The target was an Hpt domain-containing protein from Neglectibacter.

Target sequence: MDLKSCYTAFGGDYEEVLGRLYSEKLVKKFLLKFLEDKSFEAMVQAWKEGNGEEAFRMAHTLKGVCQNLGIARLGASGAKLSDLFRGGTIPPESGAVIAAAEEEYAQTRQAIETYRAETENL

Starting nanobody, numbered sequentially along the chain: QVQLQESGGGLVQAGGSLRLSCTASGRTSSTGFSGWFRQAPGKDREFVAAILLSAGWTDNAGSVKGRFTISRDNAKNTVYLQMNSLKPEDTAVYYCAAFKPVFDEDDGEKRYWGQGTQVTVSS

Co-folded model of the target and the binder:
Amino acid sequence: MDLKSCYTAFGGDYEEVLGRLYSEKLVKKFLLKFLEDKSFEAMVQAWKEGNGEEAFRMAHTLKGVCQNLGIARLGASGAKLSDLFRGGTIPPESGAVIAAAEEEYAQTRQAIETYRAETENL
Amino acid sequence: QVQLQESGGGLVQAGGSLRLSCTASGRTSSTGFSGWFRQAPGKDREFVAAILLSAGWTDNAGSVKGRFTISRDNAKNTVYLQMNSLKPEDTAVYYCAAFKPVFDEDDGEKRYWGQGTQVTVSS
């Protein structure tokens, strides 16, 4: 799996991020950092606890990370969740949007982990 | 529009240290990427270090790993490059860069550059 194919697998916009970040090497290095990001898990936990303000902060963080890295599909869900949680609210439809985002997040992580394993000896 | 101003360059002996600063003005954001590139005479511009301003994630080119550290002060819209253990091959003009987020449609420009600051390392 090359980097462009990795982006296709998670529904990303490879040409957009490459056009911004100077080189494919830089795109790769920061994409791998996404595996260390905790904003999605923190957002889901805050949502479960009814903490709409923290859910908003984490959704907003997730949105920003995804937009900068060209993770377009998950980023769109992050933007939708950020809007839903704005002002500390947790509307009833939040659960359905989170369920879709959980699938997108799993697909994103799986693609990046597969890419890392195939380009590294571990 | 974003304007970037570098400072802190100069002449230093091998083994010495310098700290470069890059201050952003205009339509600034704490959510994008910023970084340092350098260009020696007769060579292509090369990547040195980058930081994702919102998360603080950093990366360095292999040639400067362990010697250079990129950092930020978002309150001052400033990014720093601490350069330690300088070598003559680090001699170059150092450019600060800013990379706009994917949703910014202002003028289509995706990368912003400063005017550069000269770093000269003597043996």
């Amino acid at each position: 799996m090359d980097l462009k194919s990795c982006y296709t697998a998670f529904g990303g916009d490879y040409e957009e991020v490459l056009g911004r970040l100077y080189s494919e090497k830089l795109v790769k290095k920061f994409l791998l950092k996404f595996l260390e990001d905790k904003s999605f898990e923190a957002m889901v936990q805050a949502w479960k606890e009814g903490n709409g303000e923290e859910a908003f902060r984490m959704a907003h963080t997730l949105k920003g990370v995804c937009q900068n890295l060209g993770i377009a599909r998950l980023g769109a869900s992050g933007a939708k969740l950020s809007d839903l949680f704005r002002g500390g609210t947790i509307p009833p439809e939040s659960g359905a949007v989170i369920a879709a985002a959980e699938e997108e997040y799993a697909q994103t992580r799986q693609a990046i982990e597969t890419y890392r394993a195939e380009t590294e000896n571990l | 529009q974003v304007q970037l101003q570098e400072s802190g360059g100069g002449l230093v002996q091998a083994g010495g240290s310098l700290r470069l600063s890059c201050t952003a003005s205009g339509r600034t954001s704490s959510t994008g990427f910023s970084g340092w590139f350098r260009q020696a005479p007769g060579k292509d511009r090369e990547f040195v270090a980058a930081i994702l301003l919102s998360a603080g994630w950093t990366d360095n080119a292999g040639s400067v790993k362990g010697r250079f550290t990129i950092s930020r002060d978002n309150a001052k819209n400033t990014v720093y490059l601490q350069m330690n253990s300088l070598k003559p091959e680090d001699t170059a003009v150092y450019y600060c860069a800013a990379f706009k987020p994917v949703f910014d449609e202002d003028d289509g420009e995706k990368r912003y550059w400063g005017q550069g600051t000269q770093v000269t390392v003597s043996s």

All structures and outcomes here were computed, and none was confirmed by experiment.

## Trial 1: L52E

The binder's Leu52, in CDR2, lay against target Asn68. Taken alone, L52E was predicted to tighten binding, and it became the baseline. Glu52 hydrogen-bonded to Asn68 and touched target Val65, while the backbone of binder Gly32 also bonded to Asn68. The target's amide probably preferred a polar partner to a hydrocarbon.

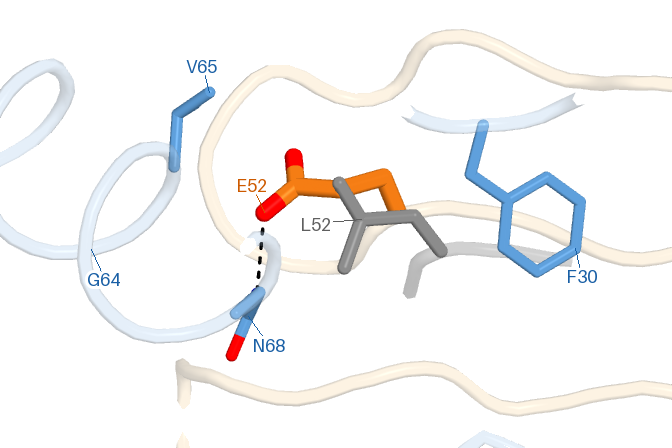
L52E beside target Val65 and Asn68, with the old side chain gray, the new one orange and target residues blue. Here and below, any dashes link polar atoms that lie close in one sampled model; the discussion ignores those that don't recur across predictions.

## Trial 2: F33H

Phe33, in CDR1, nestled among target Leu21, Phe30, Asn68 and Leu69. The computed verdict on F33H was strongly detrimental. His33 kept the other partners but lost Leu69, suggesting that a smaller, more polar ring suited this largely hydrophobic patch poorly.

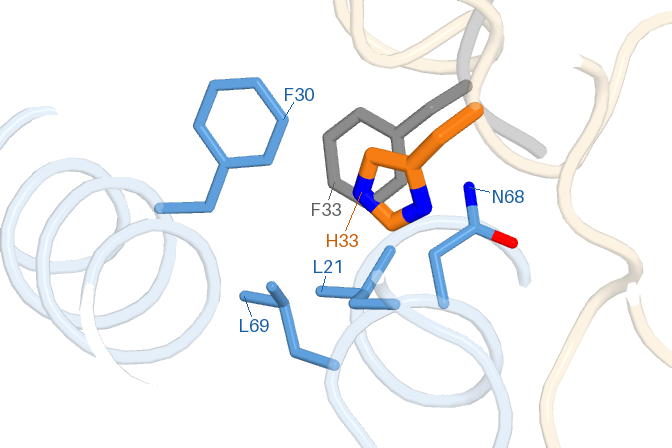
F33H with target Leu21, Phe30, Asn68 and Leu69.

## Trial 3: A55L

Ala55, in CDR2, only grazed target Asp37, Ser39, Thr61 and Val65. When modeled, A55L appeared to impair binding severely. Leu55 settled against Val65, but binder Ser54 lost target Gly64. A branched, greasy side chain may have been awkward among such polar neighbors.

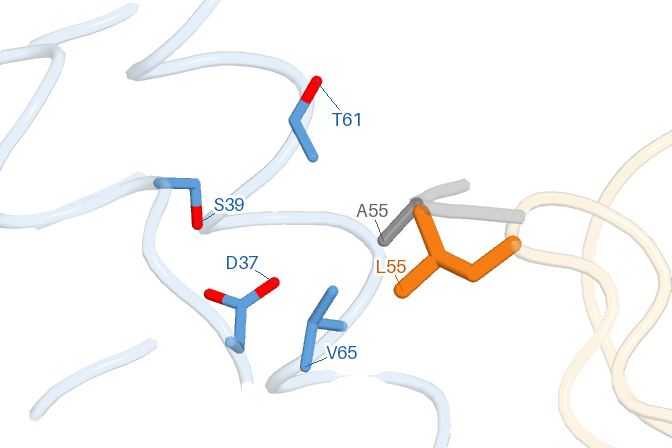
A55L with target Asp37, Ser39, Thr61 and Val65.

## Trial 4: R111Q

Arg111, in CDR3, rested on target Arg20. With R111Q, predicted binding stayed about where it was, and the mutation was not kept. Gln111 still lay against Arg20 and hydrogen-bonded to its backbone, so a positive charge seemed unnecessary here.

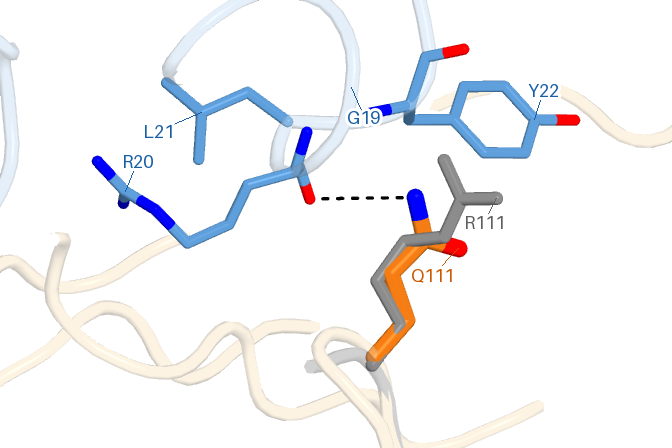
R111Q beside target Gly19 through Tyr22.

## Trial 5: K110E

The binder's Lys110 also leaned on target Arg20. The K110E variant was predicted to bind far more loosely. Glu110 formed a salt bridge with Arg20 but came close to target Glu16. Repulsion between the acids may have outweighed the new attraction, which is why a charge swap must be judged against all its neighbors.

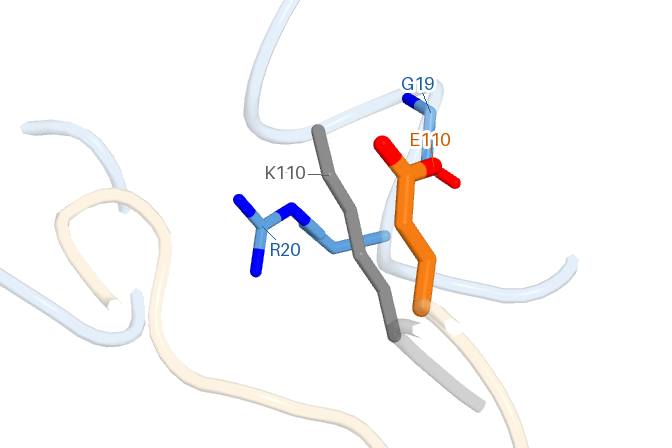
K110E with target Gly19 and Arg20.

## Trial 6: F103L

Phe103, in CDR3, touched target Gln67. On its own, F103L was predicted to bind about as tightly as the baseline, which stayed unchanged. Leu103 found no lasting partner, implying that the ring's contact had contributed little.

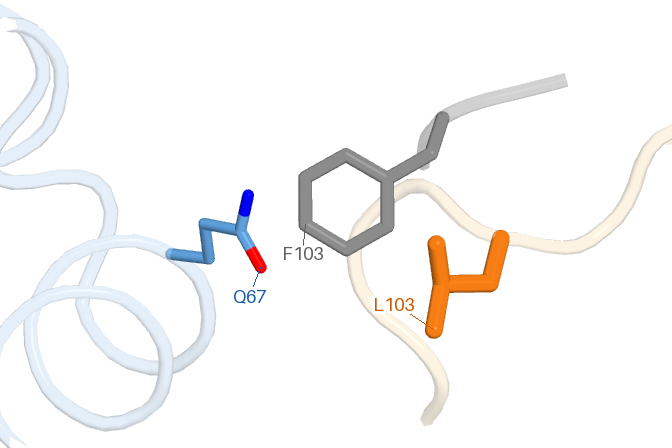
F103L beside target Gln67.

## Trial 7: R111Y

Binder Arg111, lying on target Arg20, was changed to tyrosine. The prediction judged this highly detrimental. Tyr111 moved to target Tyr22 and bonded to its backbone. Since glutamine had been tolerated, the likelier problem was a rigid ring abandoning Arg20, rather than the missing charge.

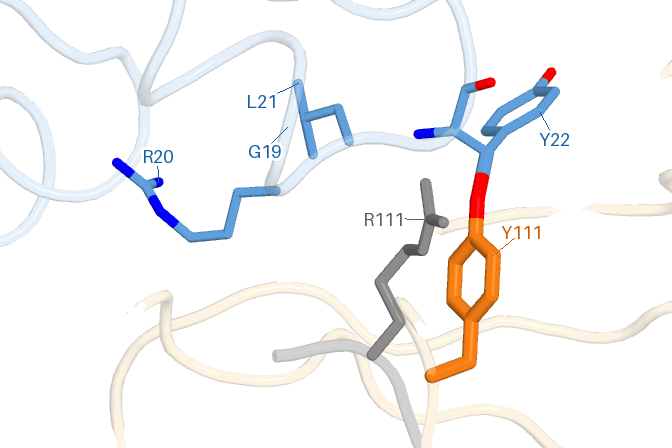
R111Y beside target Gly19 through Tyr22.

## Trial 8: F33H, A55K and P101K

Binder Phe33 occupied the hydrophobic patch, Ala55 sat near target Asp37, and Pro101, in CDR3, brushed target Arg20 and Asn68. Modeled together, these mutations appeared to weaken binding greatly. The variant could not be placed reliably, so there were no contacts to interpret. F33H had been damaging alone, but the lysines' share remained unknown.

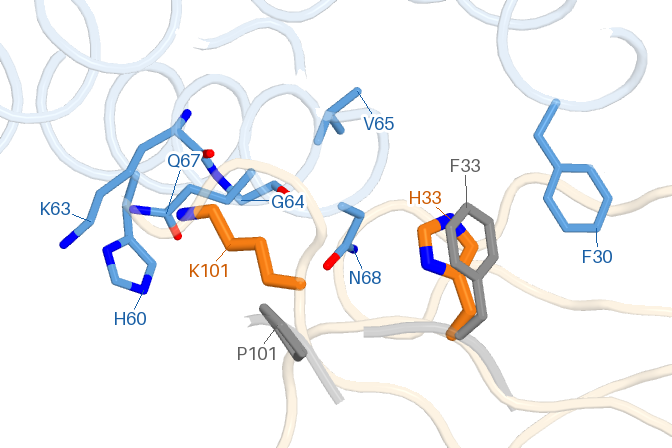
F33H and P101K overlaid on the baseline pose, with target residues including Phe30, Gln67 and Asn68.

## Trial 9: F33W, S54A and F103L

Besides Phe33 in its hydrophobic patch, this trial changed binder Ser54 and Phe103, which touched target Gly64 and Gln67 respectively. Predicted binding got much worse. Trp33 bonded to the backbone of target Asn68 but lost Leu69, Ala54 kept Gly64, and Leu103 only skimmed Gln67. As F103L alone had been neutral, suspicion fell on the larger ring or the lost hydroxyl, without separating them.

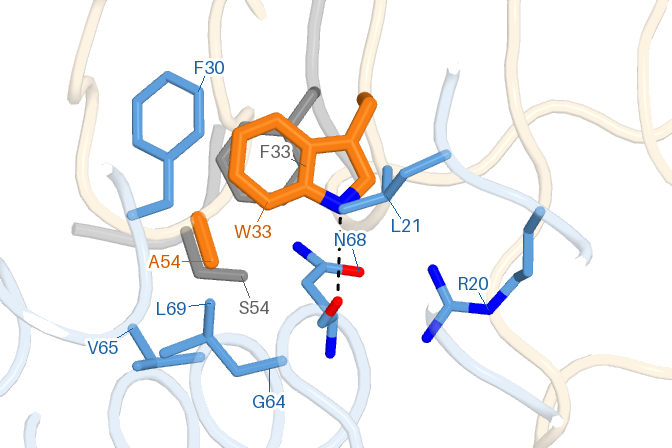
F33W and S54A with target Leu21, Phe30, Gly64, Asn68 and Leu69.

## Trial 10: A50I

Ala50, in CDR2, pressed its methyl group against target Phe30. With A50I, the binder was expected to hold far more loosely. Ile50 reached target Leu26 as well as Phe30, while binder Phe33 lost target Leu69. The added bulk plausibly disturbed an already snug fit.

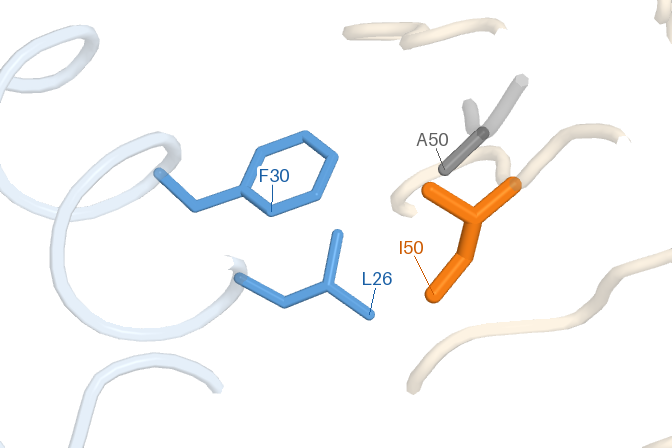
A50I with target Leu26 and Phe30.

## Trial 11: F99Q

Phe99, in CDR3, covered target Leu21. By itself, F99Q gave much weaker predicted binding than the baseline. Gln99 lay against target Arg20 instead, and its polar amide was probably a poor substitute for the ring's hydrophobic contact.

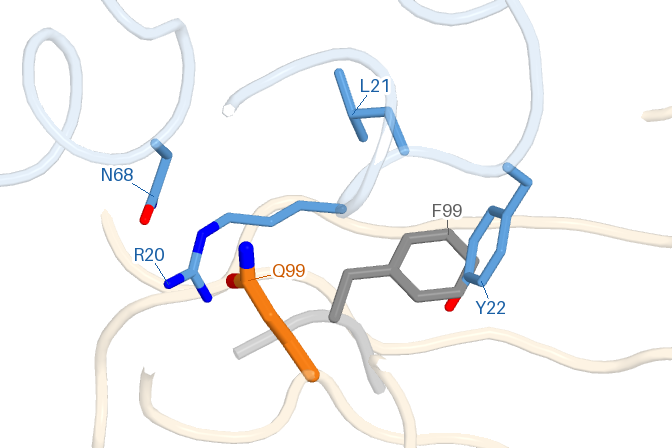
F99Q with target Arg20, Leu21, Tyr22 and Asn68.

## Trial 12: S54L, F103G and E109K

Binder Ser54 touched target Gly64, Phe103 touched target Gln67, and Glu109 had no consistent partner. The computed verdict on the combination was detrimental. Leu54 added target Thr61, Gly103 left Gln67 and merely grazed target Arg20, and Lys109 remained unengaged. Glycine may have loosened CDR3, or the charge reversal may have been unfavorable, but no mutation could be singled out.

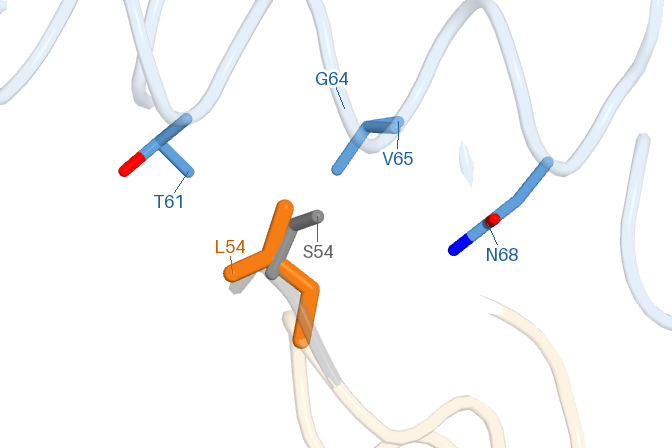
S54L with target Thr61, Gly64, Val65 and Asn68.

## Trial 13: G32L, F33W and F103Y

Binder Gly32 bonded through its backbone to target Asn68, Phe33 filled the hydrophobic patch, and Phe103 met target Gln67. In the model, replacing all three appeared to impair binding badly. No trustworthy arrangement emerged, so crowding from two enlarged CDR1 residues was only a guess.

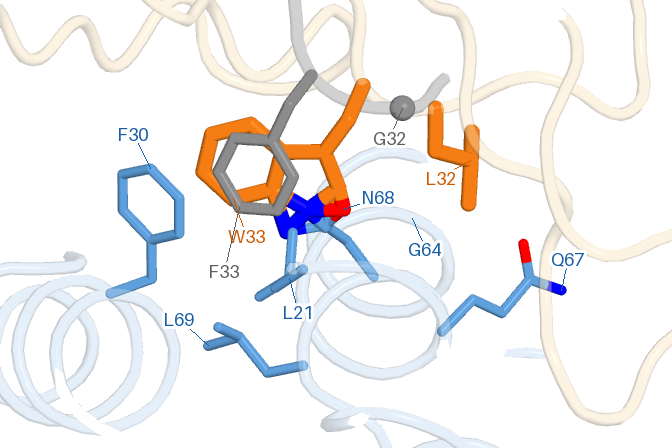
G32L and F33W with target residues including Leu21, Phe30 and Asn68.

## Trial 14: P101D

Binder Pro101 made only glancing contact with target Arg20 and Asn68. When it came to P101D, predicted binding got far worse. The binder's placement was too uncertain for contacts to explain why. Proline may have held CDR3 in shape, or the new charge may have been poorly accommodated.

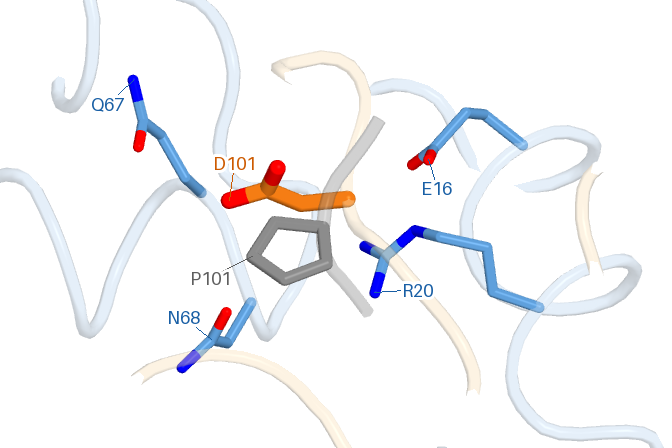
P101D with target Glu16, Arg20, Gln67 and Asn68.

## Trial 15: S54L, A55K and G108D

Binder Ser54 lay on target Gly64, Ala55 brushed the surface around target Asp37, and Gly108, in CDR3, made no stable contact. This variant was predicted to bind more tightly and became the baseline. Leu54 spread across target Thr61, Gly64 and Val65, Lys55 formed a salt bridge with Asp37 and touched Val65, and Asp108 stayed unengaged.

Lysine plausibly suited position 55 by offering a hydrocarbon stem with the charged tip that leucine lacked. Still, none of these mutations was tried alone, and S54L and A55K had each appeared in losing combinations. Binder Phe47 lost target Lys29 and Phe30 here, as in many poorer variants, so that loss alone did not explain their outcomes.

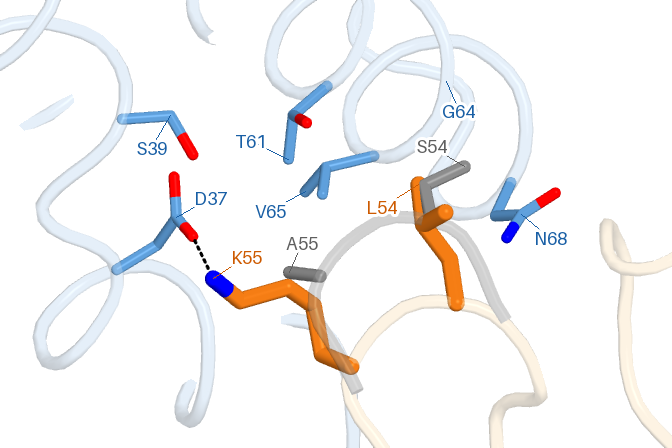
S54L and A55K with target Asp37, Thr61, Gly64 and Val65.

## The final design and what the predictions favored

The best design carried L52E, S54L, A55K and G108D. It was predicted to bind far better than the starting nanobody, with a confidently modeled interface.

Final sequence: QVQLQESGGGLVQAGGSLRLSCTASGRTSSTGFSGWFRQAPGKDREFVAAIELLKGWTDNAGSVKGRFTISRDNAKNTVYLQMNSLKPEDTAVYYCAAFKPVFDEDDDEKRYWGQGTQVTVSS

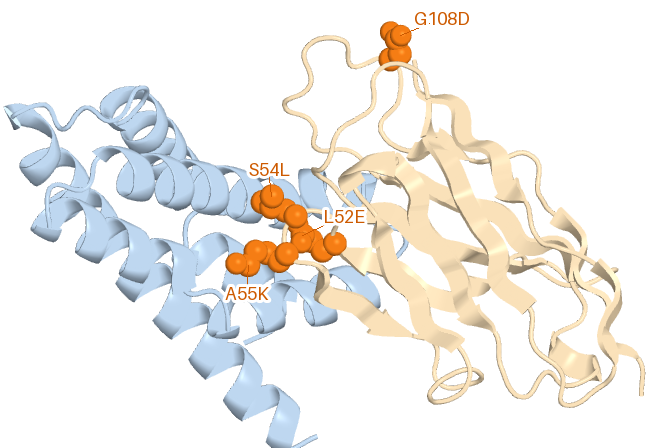
The final complex, with the target pale blue, the binder pale orange and the mutated side chains as orange spheres.

The predictions favored a closely fitted hydrophobic center: binder Phe33 against target Leu21 and Phe30, Phe99 over Leu21, and a small Ala50 against Phe30. Around it, binder Phe37 and Trp113 met target Tyr22, Trp57 lay on target Phe30, and Asp59 paired with target Lys29, though these binder positions were never varied.

In CDR2, they favored Glu52 as a hydrogen-bond partner for target Asn68 and, in combination with Asp108, a hydrophobic Leu54 beside a positive Lys55 reaching target Asp37. In CDR3, they favored keeping Pro101 and Lys110, with a flexible polar residue at 111, while position 103 tolerated leucine.

They argued against making binder positions 33 or 99 polar, adding bulk at 50, or placing leucine at 55, an acid at 101 or 110, or tyrosine at 111.